The target is a putative toxin-antitoxin system toxin component of the PIN family, from bacteria.

Target sequence: MIRAIIDTNVLMSGIFWSGMPAKILDAWQEKKIKVVISPDILEEYTRVSKILSKKYSGVDIMPIIDLITIYSELFTPQPLPTSVSRDPDDDKFLALAIAANCKIIITGDRDLLDIQNYAGVTCIKPIDFIKLYLEKK

Starting antibody Fv, with heavy (H:) and light (L:) chains each numbered sequentially: VH: QVQLVQSGAEVKKPGASVKVSCKGSGYTFSDEAIHWVRQAPGQRLEWIGEINLEDLDIKYNQKFKGRVTLTVDISASTAYMELSSLRSEDTAVYYCARQLGLIGFDIWGQGTLVTVSS VL: DVVMTQSPLSLPVTPGEPASISCRSSQSIDGGLSFLRFNWYLQKPGQSPQLLIYGISFRFSGVPDRFSGSGSGTDFTLKISRVEAEDVGVYYCMQRTLTSTTFGQGTKVEIK

Here is the predicted structure of the unmutated complex.
Amino acid sequence: MIRAIIDTNVLMSGIFWSGMPAKILDAWQEKKIKVVISPDILEEYTRVSKILSKKYSGVDIMPIIDLITIYSELFTPQPLPTSVSRDPDDDKFLALAIAANCKIIITGDRDLLDIQNYAGVTCIKPIDFIKLYLEKK
Amino acid sequence: QVQLVQSGAEVKKPGASVKVSCKGSGYTFSDEAIHWVRQAPGQRLEWIGEINLEDLDIKYNQKFKGRVTLTVDISASTAYMELSSLRSEDTAVYYCARQLGLIGFDIWGQGTLVTVSS
Amino acid sequence: DVVMTQSPLSLPVTPGEPASISCRSSQSIDGGLSFLRFNWYLQKPGQSPQLLIYGISFRFSGVPDRFSGSGSGTDFTLKISRVEAEDVGVYYCMQRTLTSTTFGQGTKVEIK
């Protein structure tokens, strides 16, 4: 079981659209992945899901977010000592990775993907994660 | 308005093939997978297969493997289901349905009656 | 191969009375986000099926709160607290796996 942090856009894309993010969530459902979260990331999940639920008027995603919390490992990280990413809002993913000793952040965000080997943490696109960690079985 | 519109009813002889079309509108067609489901008169819903429109991965119900072909023309926002070597028990209403991510089949076509008779 | 077994297959009800439909799966839905793989659909007379409940218990938009879903593992239930005339039709449970989608036999709900 691979421990990973999932970027908000990857999670939401996996819930609402077909594609590589959906295959990440399939792997989670099959217990091939254990998702790691923090209160800050959960707040972002909640905020973005409310926006998307309005666009997809048939779906209330809030109960799904609540159940995601139940099936995830929750950590409360301290802030990074200095800003690392070009976008400070992305530093919470790195802070969580360090606090949880989680080596993988699954993201399509270029600001995160441009960070290399910060404390041994790998930021990786959904398609590359699938190829390197899921398809090798 | 998001909708799936299917081609009209067909009457076929045993051994022939039928190709049913399913045109999507009101959304980006390649965002969501298309499923095919049939219902013989008075019978349960029966899943035929799915096509993922992002990577063109296809899954078939093993009952139909070898007789069914799922295709898509993304530029026309149209999916197709072709069933070959038709038998009388293939008489059914054939539906297409959109899978909204992990949620479920939120939009269904109106159905296409295919009648197989000698 | 997943087998979905519904009970009862026919359910005549008096308007205003409750209704309960059971669905049993041959493959357990346990852990993670696997609950999203289970749905309920309603097919009203002469219509295409429509999504009623997703994720075992979440009502789709426009579905009245008299409908509720519950269950875990292999056993799932759809309840209608007070049946109305517009609720007549055939109710199907559905389970999705990575390789297939399977519907139950259907439960025909009709007004007595």

Every structure and binding effect described here is computed rather than measured.

Problem: H:Gly101, in CDR-H3, grazes the target's Ile15, Phe16 and Trp17. What does leucine in its place do?

Solution: Computed binding goes down, so the starting design remains the incumbent, the best so far. The variant cannot be placed reliably on the target. There may be too little room here for a side chain.

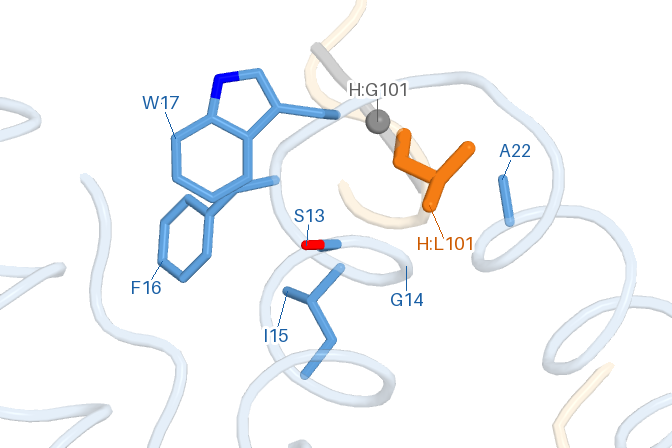
Leucine (orange) in place of H:Gly101 (gray), with target residues including Ile15, Phe16 and Trp17 in blue. Dashes in these pictures mark polar contacts in a single prediction; the text counts only contacts that most of the models share.

Problem: How does phenylalanine fare in place of H:Gly101, beside the same target residues?

Solution: It comes out behind the incumbent in the prediction, with no dependable binding geometry. The results for an aliphatic and an aromatic residue together suggest that the loop needs glycine's small size or backbone freedom, despite its hydrophobic surroundings.

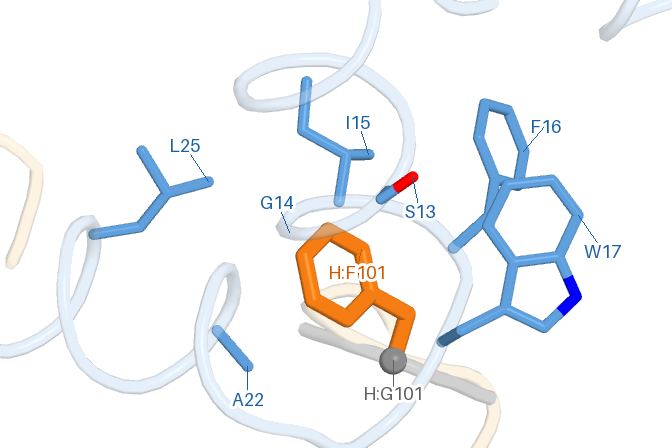
Phenylalanine in place of H:Gly101, overlaid on the earlier design's pose near target Ile15, Phe16 and Trp17.

Problem: L:Phe60, in CDR-L2, rests against Gly58 in a target loop. What happens with glutamine in its place?

Solution: Predicted affinity decreases, and phenylalanine stays. The modelled complex is too uncertain to show new contacts. A flat ring plausibly covers the backbone around a glycine better than a flexible, polar amide does.

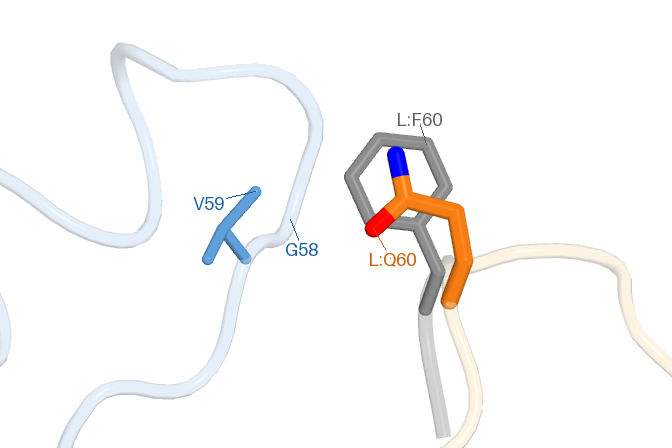
Glutamine in place of L:Phe60, near target Gly58 and Val59.

Problem: This step puts methionine in place of H:Ile103, a CDR-H3 residue touching target Val59. How does it compare?

Solution: Predicted binding is essentially unchanged, and the incumbent stands. Methionine reaches the target's Ile15 and Phe16 as well as Val59, while L:Leu33 picks up target Ile68. The cost of ordering a more flexible side chain may offset the added packing.

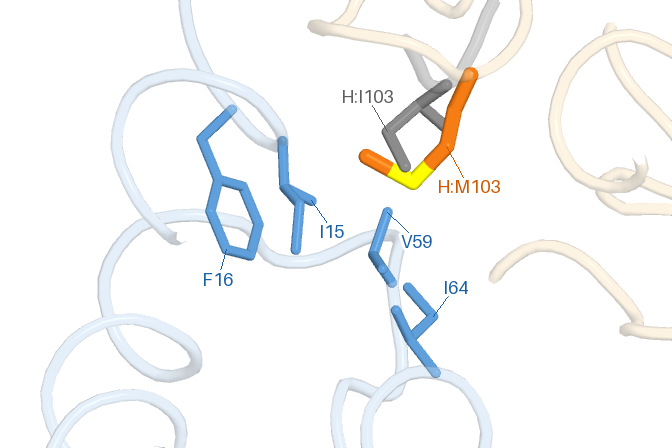
Methionine in place of H:Ile103, with target Ile15, Phe16, Val59 and Ile64.

Problem: H:Leu100, also in CDR-H3, lies against target Tyr56. What follows from methionine in its place?

Solution: The two designs finish about level in the prediction, so leucine stays. Methionine only brushes the target's Ile15, Phe16 and Val59, and H:Glu32 gains a hydrogen bond to target Ser18. The Tyr56 contact therefore seems dispensable.

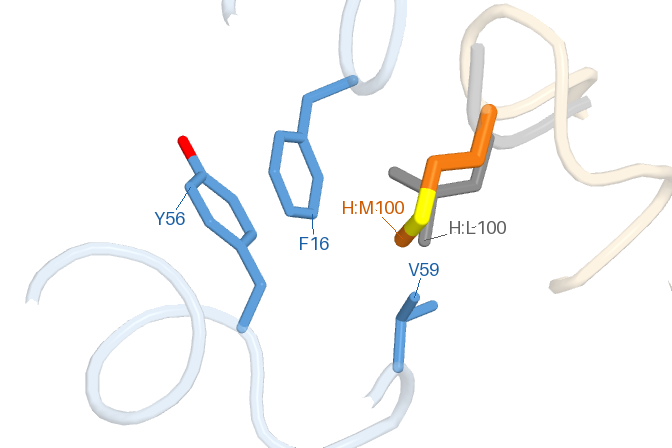
Methionine in place of H:Leu100, near target Phe16, Tyr56 and Val59.

Problem: What about proline in place of H:Leu100, the same neighbour of target Tyr56?

Solution: The change is predicted to destabilize the complex and is dropped. No trustworthy arrangement emerges. Since methionine is tolerated, the likely trouble is proline's ring, which restricts the backbone and may distort CDR-H3.

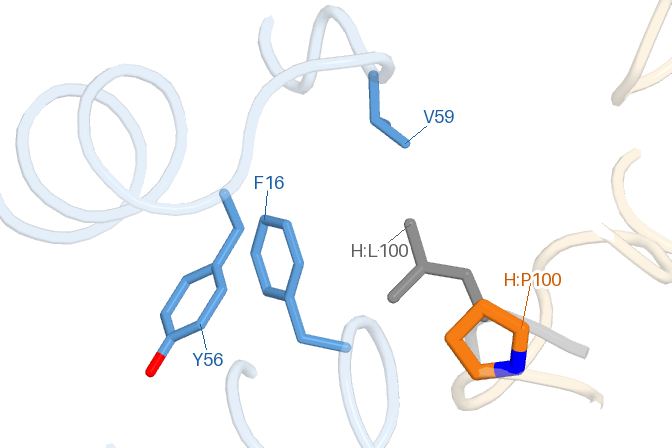
Proline in place of H:Leu100, near target Phe16, Tyr56 and Val59.

Problem: The framework residue L:Tyr54 leans on target Val59 and hydrogen bonds to the backbone of target Asp60. How does lysine do in its place?

Solution: Predicted binding is reduced, and tyrosine is retained. The variant's contacts cannot be assigned with confidence. A positive charge near an aspartate is apparently no substitute for a ring and hydroxyl.

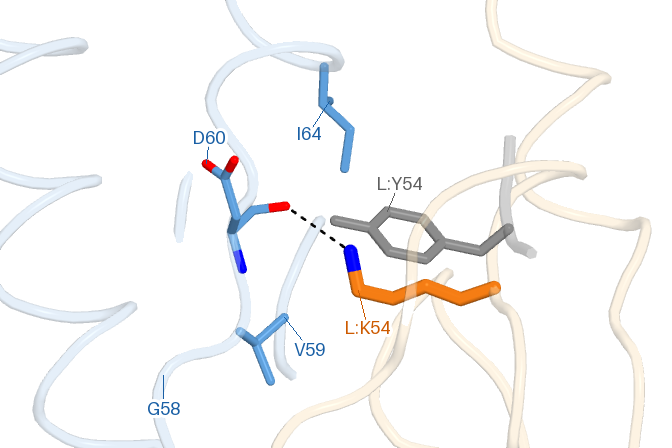
Lysine in place of L:Tyr54, with target Gly58, Val59, Asp60 and Ile64.

Problem: H:Glu32, in CDR-H1, sits against Trp17 in a target loop. What does tyrosine in its place do?

Solution: Computed binding goes up sharply, and this variant becomes the incumbent. H:Tyr32 both packs against Trp17 and hydrogen bonds to it. Elsewhere, H:Asn52 gains a hydrogen bond to the target's Ser18 backbone and L:Leu36 meets target Leu67, while H:Leu100 leaves target Tyr56 and L:Tyr54 leaves target Val59. An aromatic ring with a polar tip probably complements tryptophan's indole better than a carboxylate, which is costly to shield from water.

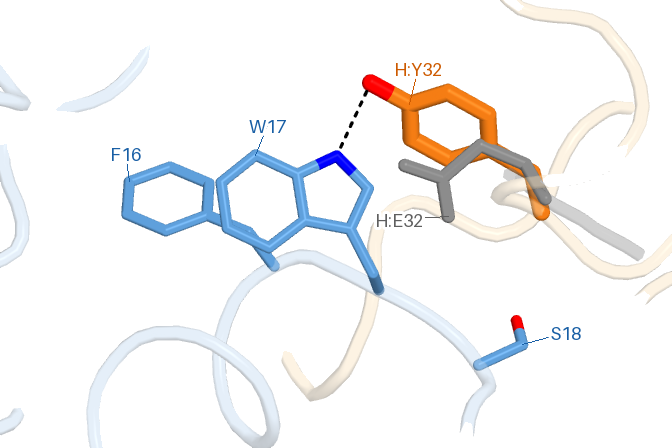
Tyrosine in place of H:Glu32, beside target Phe16, Trp17 and Ser18.

Problem: In the new incumbent, L:Phe58 of CDR-L2 contacts Pro63 on a target helix. What is the effect of methionine in its place?

Solution: Predicted affinity holds about steady, and the change is not kept. Methionine touches target Pro63 and Ile64. L:Ser61 trades a hydrogen bond with the target's Gly58 backbone for one with that of Ser57, while L:Phe60 loses target Gly58 and L:Leu36 loses target Leu67. Hydrophobic bulk seems sufficient here, with or without a ring.

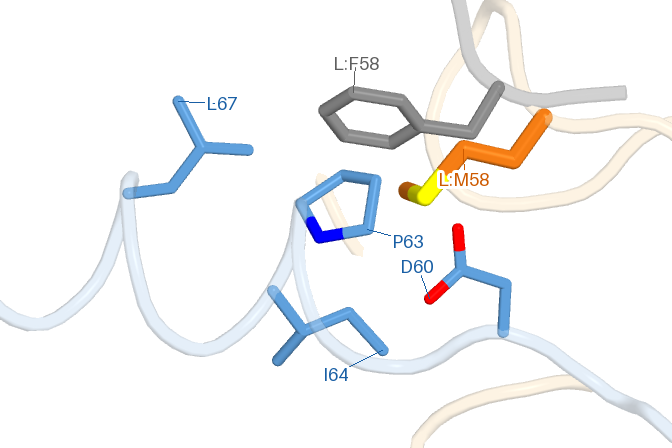
Methionine in place of L:Phe58, near target Pro63, Ile64 and Leu67.

Problem: This step places serine where H:Glu54, in CDR-H2, touches target Gly19. How does the design respond?

Solution: It comes out ahead in the prediction, and H:Ser54 joins H:Tyr32 in the incumbent. Serine hydrogen bonds to the backbone of target Ser18, although H:Asp55 loses contact with target Met20 and L:Ser61 loses its backbone-to-backbone bond with target Gly58. A short, neutral hydroxyl likely fits against this loop better than a long, charged side chain.

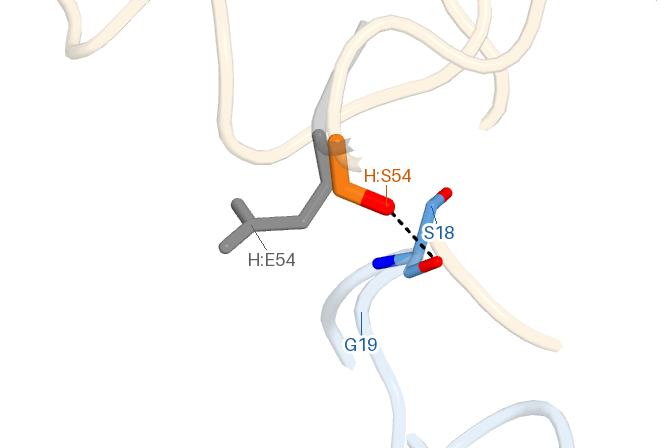
Serine in place of H:Glu54, beside target Ser18 and Gly19.

Problem: In this incumbent, L:Tyr54 again touches target Val59 and still bonds to the target's Asp60 backbone. What happens with glutamate in its place?

Solution: Predicted affinity decreases, so tyrosine stays. Glutamate makes only glancing contact with either residue. Repulsion from Asp60 may contribute, but lysine also falls behind, so losing tyrosine's ring and hydroxyl is the simpler explanation.

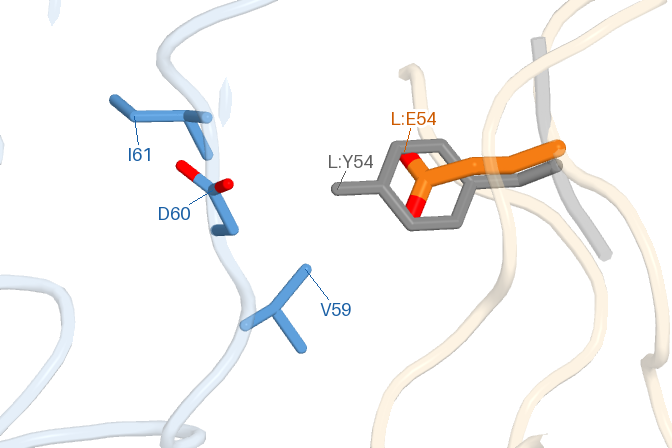
Glutamate in place of L:Tyr54, near target Val59, Asp60 and Ile61.

Problem: L:Ser61, in CDR-L2, hydrogen bonds to the backbone of target Gly58. How does tyrosine fare in its place?

Solution: Computed binding hardly moves, leaving the incumbent as it is. Tyrosine gives up the bond and merely skims target Ser57 and Gly58. This position probably contributes little, perhaps because water can satisfy the same backbone group.

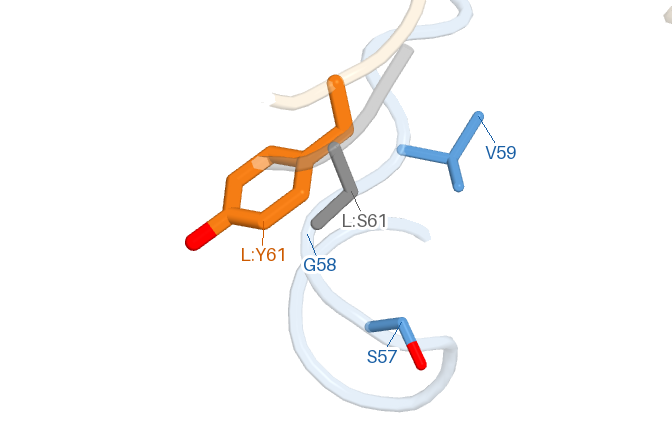
Tyrosine in place of L:Ser61, near target Ser57, Gly58 and Val59.

Problem: H:Asp55, in CDR-H2, forms a salt bridge with Lys23 on a target helix. What comes of tyrosine in its place?

Solution: The prediction is roughly a tie, and aspartate remains. The ring lies against the target's Gly19, Met20 and Lys23, but the salt bridge disappears, as does the bond from H:Ser54 to target Ser18. The new packing appears to balance the lost polar contacts.

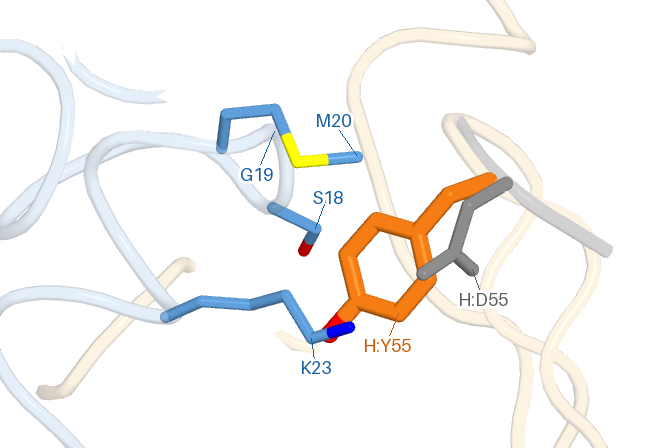
Tyrosine in place of H:Asp55, with target Ser18, Gly19, Met20 and Lys23.

Problem: H:Tyr32 rests on target Trp17 and hydrogen bonds to it. What does valine in its place do?

Solution: Predicted binding is reduced, and the incumbent keeps tyrosine. Valine loses the Trp17 contacts and bonds through its backbone to target Ser18. H:Asp31 and H:Asn52 gain hydrogen bonds to Ser18 while H:Ala33 loses its own, and L:Leu33 leaves target Leu25. Hydrophobicity alone seems insufficient, as valine lacks tyrosine's reach, ring and hydroxyl.

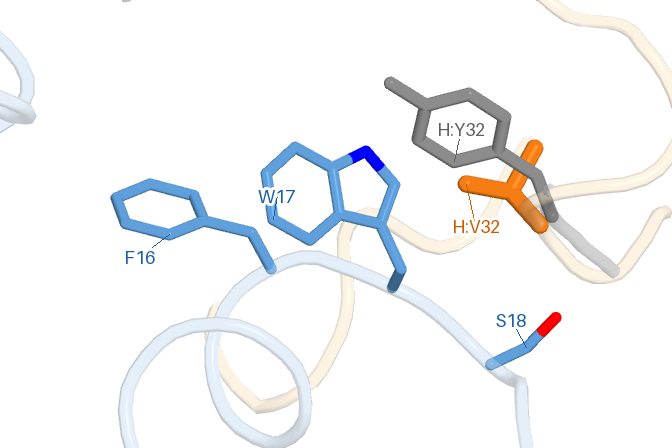
Valine in place of H:Tyr32, beside target Phe16, Trp17 and Ser18.

Problem: L:Phe35, in CDR-L1, presses against Leu67 on a target helix. How does valine do in its place?

Solution: Predicted affinity increases greatly, making this variant the incumbent. Valine keeps the Leu67 contact. L:Leu33 leaves target Leu25, reaches Leu67 and forms a backbone hydrogen bond to target Gln29. L:Arg37 switches its salt bridge from target Asp26 to Glu30, and H:Ile103 loses target Val59. Valine's own contact does not explain the gain, but its smaller size may let CDR-L1 settle more favorably.

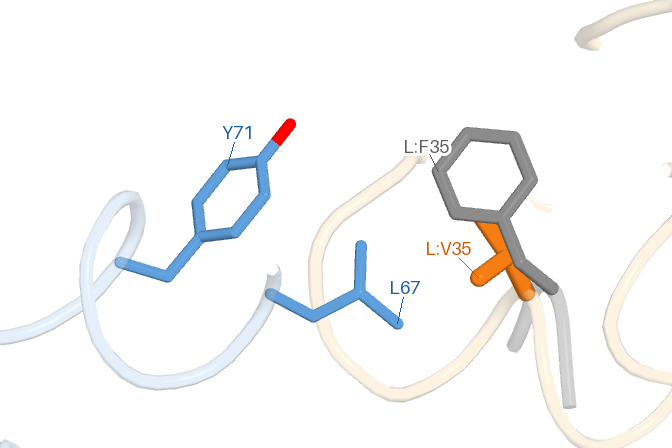
Valine in place of L:Phe35, near target Leu67 and Tyr71.

Problem: H:Asp31, in CDR-H1, touches target Trp17 and shares a backbone-to-backbone hydrogen bond with target Ser18. What follows from asparagine in its place?

Solution: Predicted binding is practically unchanged, so aspartate stays. Asparagine makes the same contacts, suggesting that the charge matters little here.

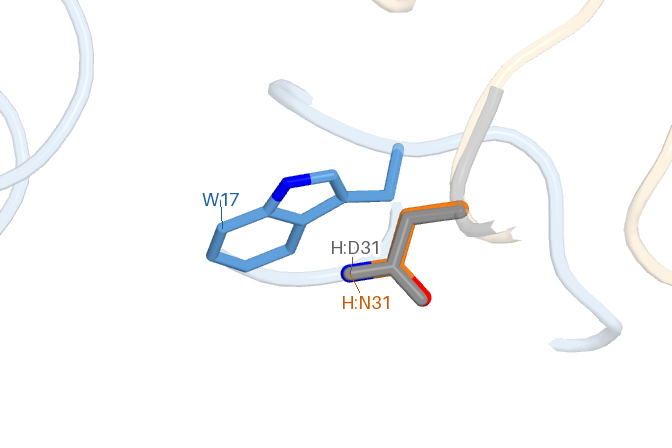
Asparagine in place of H:Asp31, beside target Trp17.

The best design overall carries H:Tyr32, H:Ser54 and L:Val35. It comes out far ahead of the start in the prediction, with a confidently modelled interface.

Its sequence: VH: QVQLVQSGAEVKKPGASVKVSCKGSGYTFSDYAIHWVRQAPGQRLEWIGEINLSDLDIKYNQKFKGRVTLTVDISASTAYMELSSLRSEDTAVYYCARQLGLIGFDIWGQGTLVTVSS VL: DVVMTQSPLSLPVTPGEPASISCRSSQSIDGGLSVLRFNWYLQKPGQSPQLLIYGISFRFSGVPDRFSGSGSGTDFTLKISRVEAEDVGVYYCMQRTLTSTTFGQGTKVEIK

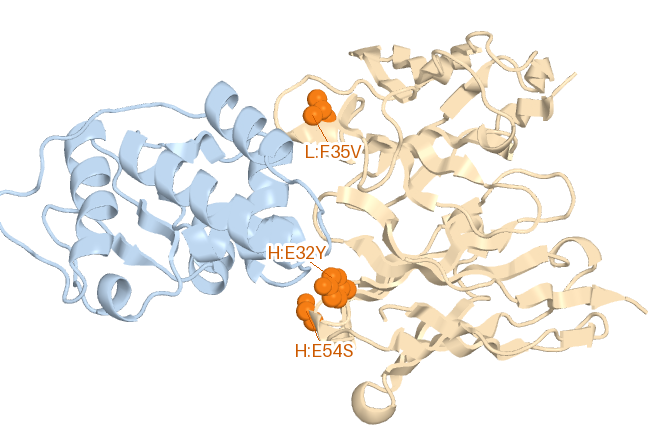
The final complex, with the target pale blue, the binder pale orange and the side chains that differ from the start as orange spheres.

The predictions favor a binder that holds the target's Trp17 and Ser18 loop with an aromatic residue and short polar groups. Tyrosine is the best residue tried at H:32 and serine is preferred to glutamate at H:54, with H:Asp31, H:Ala33 and H:Asn52 adding hydrogen bonds. Nearby, H:Gly101 and H:Leu102 pair backbone to backbone with target Phe16 and Ile15, respectively.

On the light chain, they favor hydrophobic residues against the target helix bearing Ile64, Leu67 and Ile68, here L:Leu33, L:Leu36 and the compact L:Val35. L:Arg37 engages target Gln29 and Glu30, while rings at L:Tyr54 and L:Phe60 suit the target loop around Val59 and Asp60.

The predictions argue against bulk at H:101, proline at H:100, either charge at L:54, glutamine at L:60 and a large ring at L:35. They tolerate methionine at H:100, H:103 or L:58, tyrosine at H:55 or L:61, and asparagine at H:31, but none of these clearly improves computed binding, even where it adds contacts.